Substitutions in a nanobody designed against bacterial 3-dehydroquinate dehydratase

Target, 3-dehydroquinate dehydratase: MKNILVINGPNLNLLGKREPVLYGSQDFSEVLDELKSDFPDCTISYFQSNNESELINALHAAADSGIEGAVFNPAAFTHTSIALADAVAAIDLPVVEVHISNIYGREDFRQKSYISKYAAGVIAGFGVAGYRLAVSYLVRS

Starting nanobody, numbered sequentially along the chain: QLQLVESGGGLVQAGGSMRLSCAASRNVDYFIVGWHRQAPGKQRELVAKIFLVIPLYADSVKGRFTISRDNTKNTVYLQMNSLKVEDTAVYYCAALDLKTKEHYWGQGTQVTVSS

All structures and changes in binding were computational predictions rather than measurements.

1. I32Q: predicted binding deteriorated versus the starting nanobody, which remained the working design. The substitution replaced a branched hydrophobic side chain in CDR1 with a polar amide, which is generally more costly to remove from water. Neither nanobody could be placed reliably on the target, so the decline could not be traced to a contact.

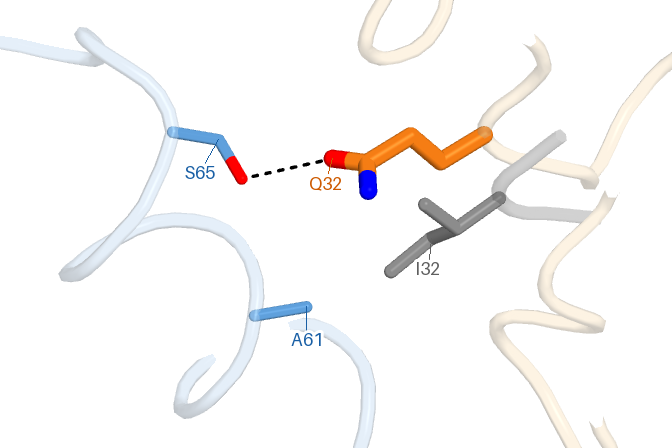
I32Q near target A61 and S65, with the old side chain in gray, the new one in orange and target residues in blue. Here and below, any dashes link polar atoms that lie close in one sampled model; a bond that most other predictions lack is treated as absent in the text.

2. Carrying L98K, the binder was predicted to attach less firmly than the working design. This CDR3 substitution exchanged a nonpolar leucine for a long, positively charged lysine. The binding orientation was uncertain before and after, leaving the surroundings of the new charge unknown. Leucine was retained.

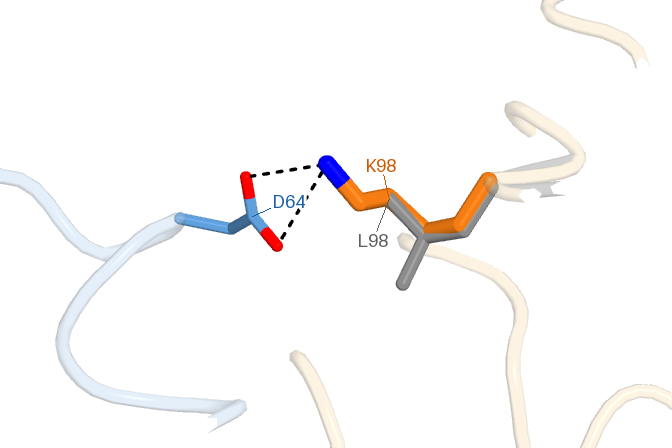
L98K and target D64, with the previous binder superimposed on the new pose.

3. Judged against the working design, F51M+L52Y conferred diminished binding in the model. In CDR2, a rigid aromatic ring gave way to a flexible thioether, while the neighbouring leucine became a bulkier phenol. No dependable geometry emerged for either design, and the effects of the two substitutions could not be separated. Both were dropped.

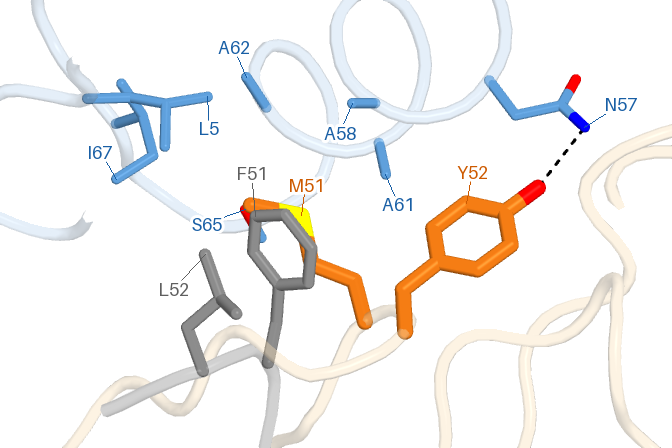
F51M+L52Y with target L5, N57, A58, A61, A62, S65 and I67.

4. For L98M, the model expected binding to fall relative to the working design. Methionine kept this CDR3 position hydrophobic but made its side chain unbranched and more flexible. With the placement of both nanobodies in doubt, contacts offered no explanation, and the substitution was set aside.

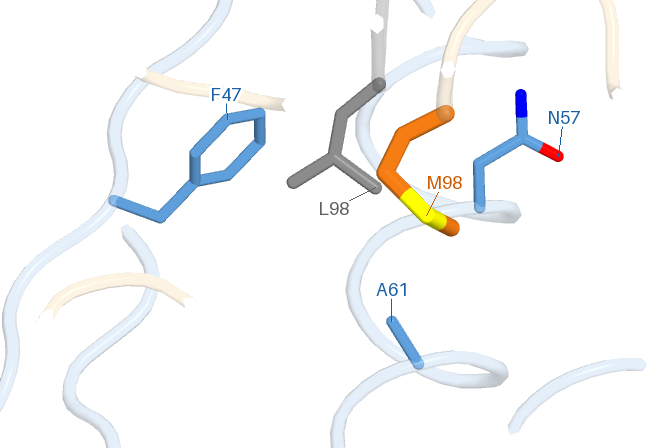
L98M alongside target F47, N57 and A61.

5. L52V+K99H: computed binding worsened versus the working design. The pair shortened an aliphatic side chain in CDR2 and replaced a CDR3 lysine with a mostly uncharged imidazole ring. The complex remained poorly defined, and this step did not show which substitution was responsible. Neither was carried forward.

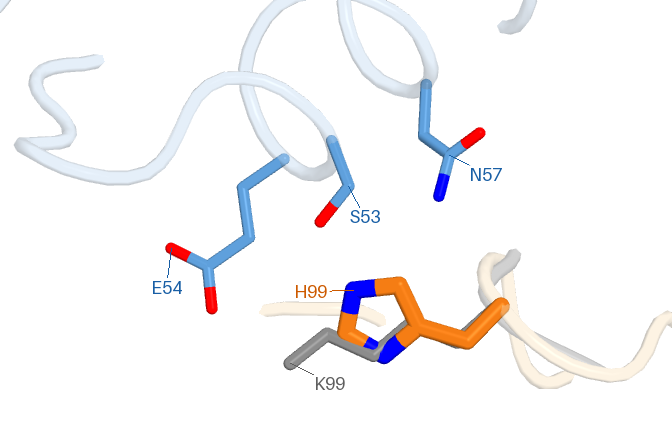
K99H with target S53, E54 and N57, the previous binder overlaid on the new pose.

6. With F51W, the binder was expected to hold the target less firmly than the working design did. Tryptophan preserved aromatic character in CDR2 while adding a larger ring system and a hydrogen-bond donor. Aromaticity alone therefore seemed insufficient at this position, although neither structure was certain enough to show why. Phenylalanine stayed.

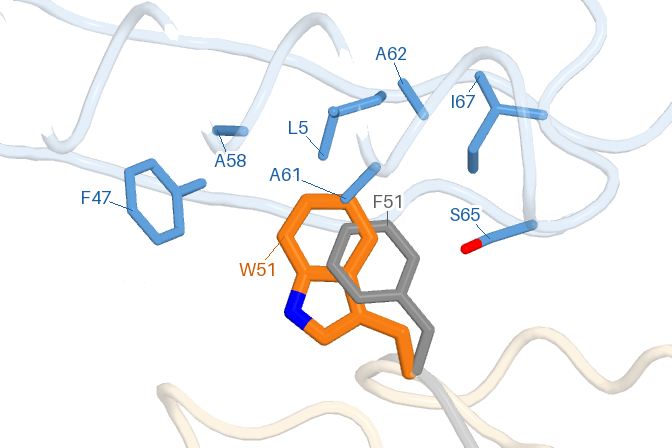
F51W among target L5, F47, A58, A61, A62, S65 and I67.

7. Compared with the working design, K99Y gave weaker predicted binding. It removed a positive charge from CDR3 and put a broad aromatic ring in place of a flexible chain. Lysine's charge or flexibility may have been useful, but no trustworthy arrangement of the two proteins was available to support either reading. The working design was unchanged.

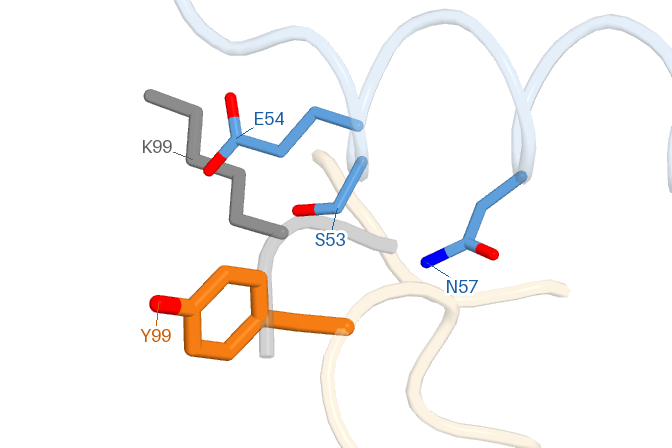
K99Y beside target S53, E54 and N57.

8. For L98V+K99P, the model anticipated a drop in binding from the working design. These adjacent CDR3 substitutions introduced a shorter, β-branched side chain and a proline, which restricts the backbone and lacks an amide hydrogen. How either design sat on the target was unresolved, and the loss could not be assigned to one residue. The pair was discarded.

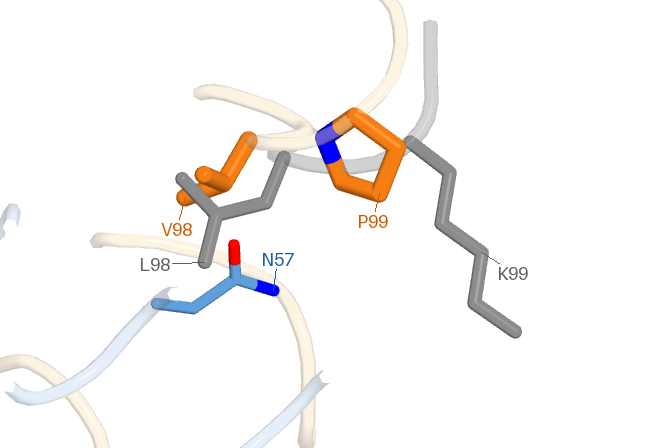
L98V+K99P and target N57, with the previous binder aligned to the new pose.

9. K101L: predicted binding improved greatly over the working design, and the variant took its place. Whereas the lysine-bearing nanobody had no reliable orientation, the variant formed a well-defined complex in which L101 of CDR3 lay against target N57, a helix residue. Leucine can cover the methylene group and flat amide face of an asparagine without bringing a charge to the interface. Avoiding the cost of desolvating lysine may thus have contributed, although the earlier surroundings of binder K101 were unknown.

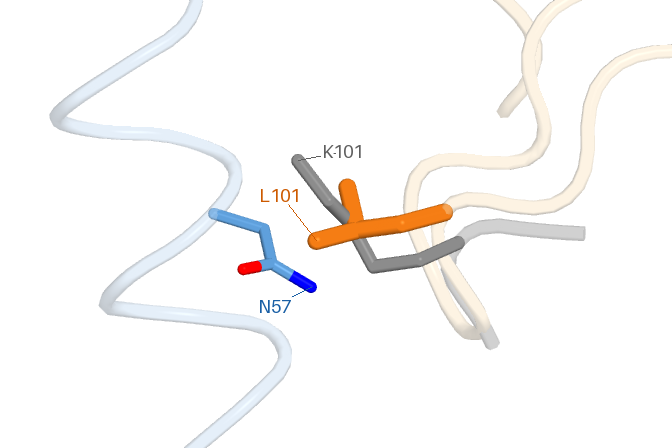
K101L next to target N57.

10. Carrying F51L, the binder was predicted to attach far less firmly than the new working design. Binder F51, in CDR2, had rested against target A61 and A62 in the helix and S65 and I67 in the following loop. With leucine, the nanobody could no longer be positioned with confidence. The small alanine side chains plausibly left room for a phenyl ring that leucine could not fill. Since the larger tryptophan had also fared worse in step 6, albeit in an earlier background, the site appeared selective for size and shape. F51 was kept.

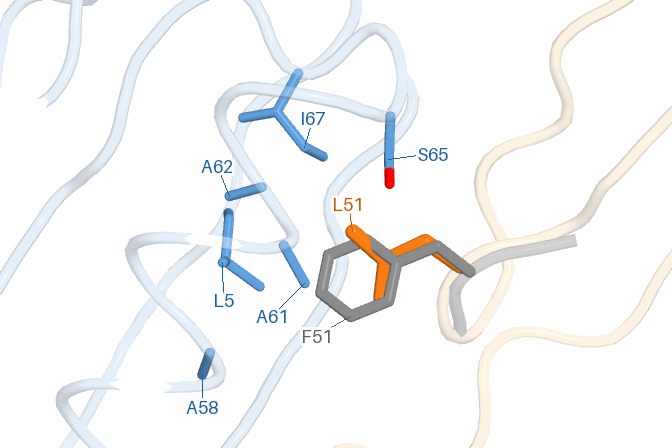
F51L with target L5, A58, A61, A62, S65 and I67.

11. Judged against the working design, which now contained L101, L98M reduced modelled binding. Binder L98 had formed a backbone hydrogen bond with target N57. Methionine preserved that bond and added packing against target N57 and A61, so the contacts alone did not explain the decline. One possibility, consistent with step 4, was that ordering the flexible methionine cost more than its packing returned. The substitution was again rejected.

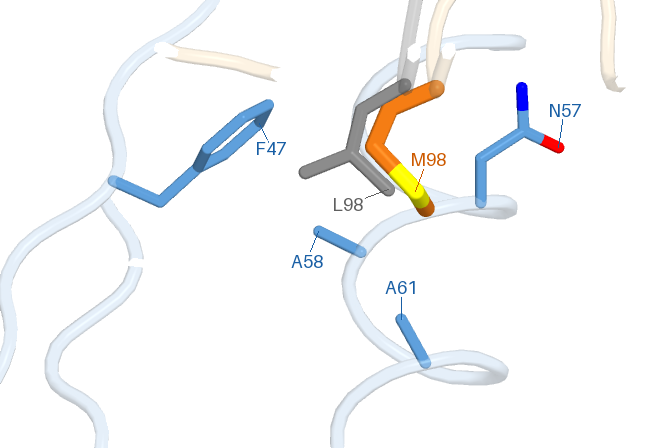
L98M near target F47, N57, A58 and A61.

12. For I54V, the model expected binding to rise above that of the working design. In CDR2, I54 had touched target N3 and T43, both in strands, and I67 in the loop. Valine, smaller by one carbon, stayed against target N3 and I67 but exchanged T43 for G66. Elsewhere, binder F51 gained contact with target L5. The shorter side chain may have let CDR2 settle more comfortably against the loop, where glycine leaves the backbone accessible. I54V joined the working design.

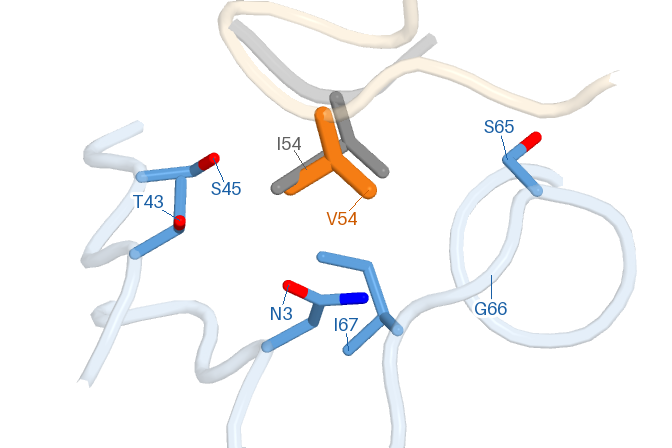
I54V with target N3, T43, S45, S65, G66 and I67.

13. V53T+L98V: computed binding improved over the working design, and both substitutions were carried forward. In CDR2, V53 had leaned on target T43 and S45, and the similarly shaped threonine replaced this packing with a hydrogen bond to S45. In CDR3, L98 had by this stage been touching target F47 as well as making its backbone hydrogen bond with N57. Valine kept these interactions and added packing against target N57, A58 and A61, suggesting that a compact side chain could sit close to the helix. Meanwhile, binder K49 lost contact with target S65, and binder F51 with target L5. Neither substitution was tested alone, so the gain could be credited only to the pair.

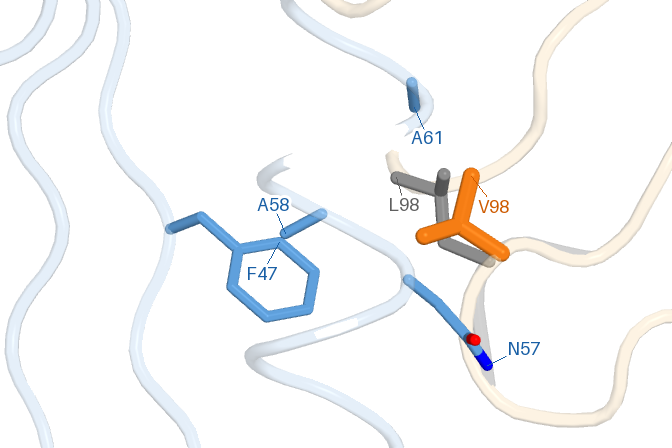
L98V alongside target F47, N57, A58 and A61.

14. With L52V, the binder was expected to attach much less firmly than the working design. Both leucine and valine at this CDR2 position lay against target S45 in a strand, so the large loss was not apparent from the contacts. Valine's shorter reach, or its branching next to the backbone, might have disturbed the fit of CDR2. The result agreed with the decline in step 5, where the same substitution had been part of a pair. L52 was retained.

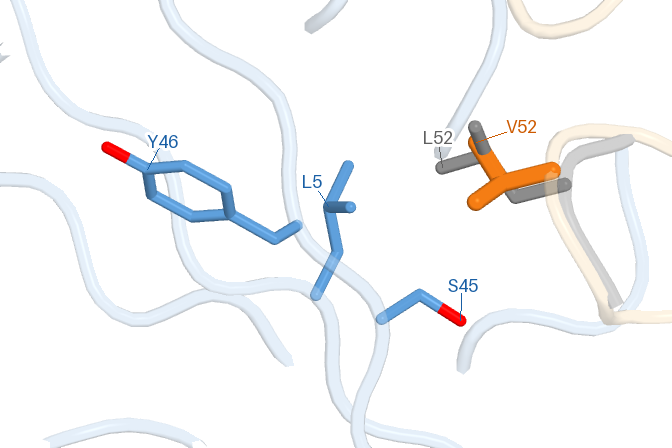
L52V beside target L5, S45 and Y46.

15. Relative to the working design, T53L conferred improved predicted binding and was adopted. Binder T53, in CDR2, had been hydrogen-bonded to target S45. Leucine made a backbone hydrogen bond with that residue and also packed against target T43 and S45. A hydroxyl at position 53 therefore appeared dispensable, and leucine may have suited this strand by covering its small side chains while the backbone supplied the polar link.

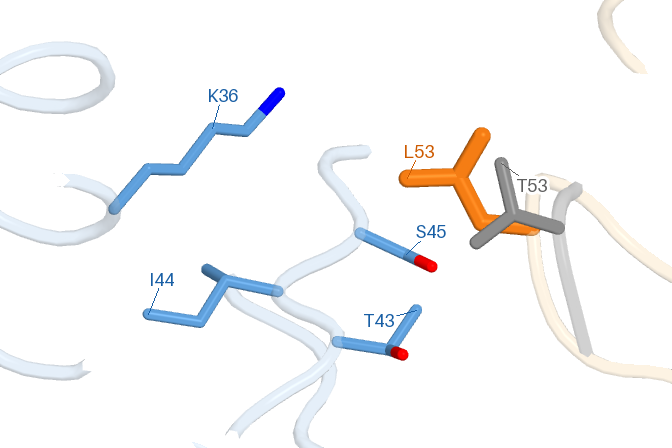
T53L with target K36, T43, I44 and S45.

The best design overall came from step 15 and differed from the start by V53L+I54V+L98V+K101L. Its predicted binding was far better than that of the starting nanobody, and its interface was modelled with confidence.

Final nanobody: QLQLVESGGGLVQAGGSMRLSCAASRNVDYFIVGWHRQAPGKQRELVAKIFLLVPLYADSVKGRFTISRDNTKNTVYLQMNSLKVEDTAVYYCAALDVKTLEHYWGQGTQVTVSS

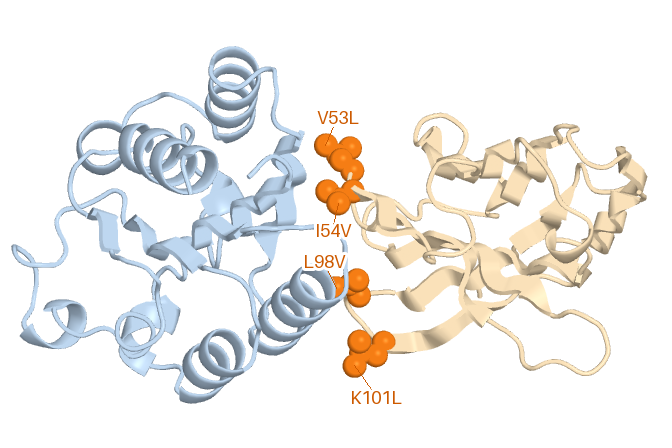
The whole final complex, with the target in pale blue, the binder in pale orange and the side chains that differ from the start as orange spheres.

Against this target, the predictions favored closely fitted hydrophobic side chains, supported by backbone hydrogen bonds. In binder CDR2, this meant phenylalanine at 51 against target A61, A62, S65 and I67, leucines at 52 and 53 along the strand bearing target S45, and the smaller valine at 54 beside target N3, G66 and I67. In CDR3, leucine at 101 against target N57 was strongly preferred to lysine. Valine at 98, adopted as part of a pair, lay against the same helix, and binder K99 rested on target F47 and E54.

Around these positions, binder Y30 met target F47, binder I32 met target A61, and binder L56 met target S65. Binder K49 formed a salt bridge with target D64 and a hydrogen bond to its backbone. Binder positions 30, 49 and 56 were never varied, so their preferences remained untested.

The predictions disfavored leucine or tryptophan at binder position 51, valine at 52 and methionine at 98. They also went against glutamine at 32, lysine at 98 and tyrosine at 99, though only in a background whose orientation was uncertain. Side-chain shape appeared to matter more than added contact, and even conservative substitutions at 51 and 52 carried large predicted losses in binding.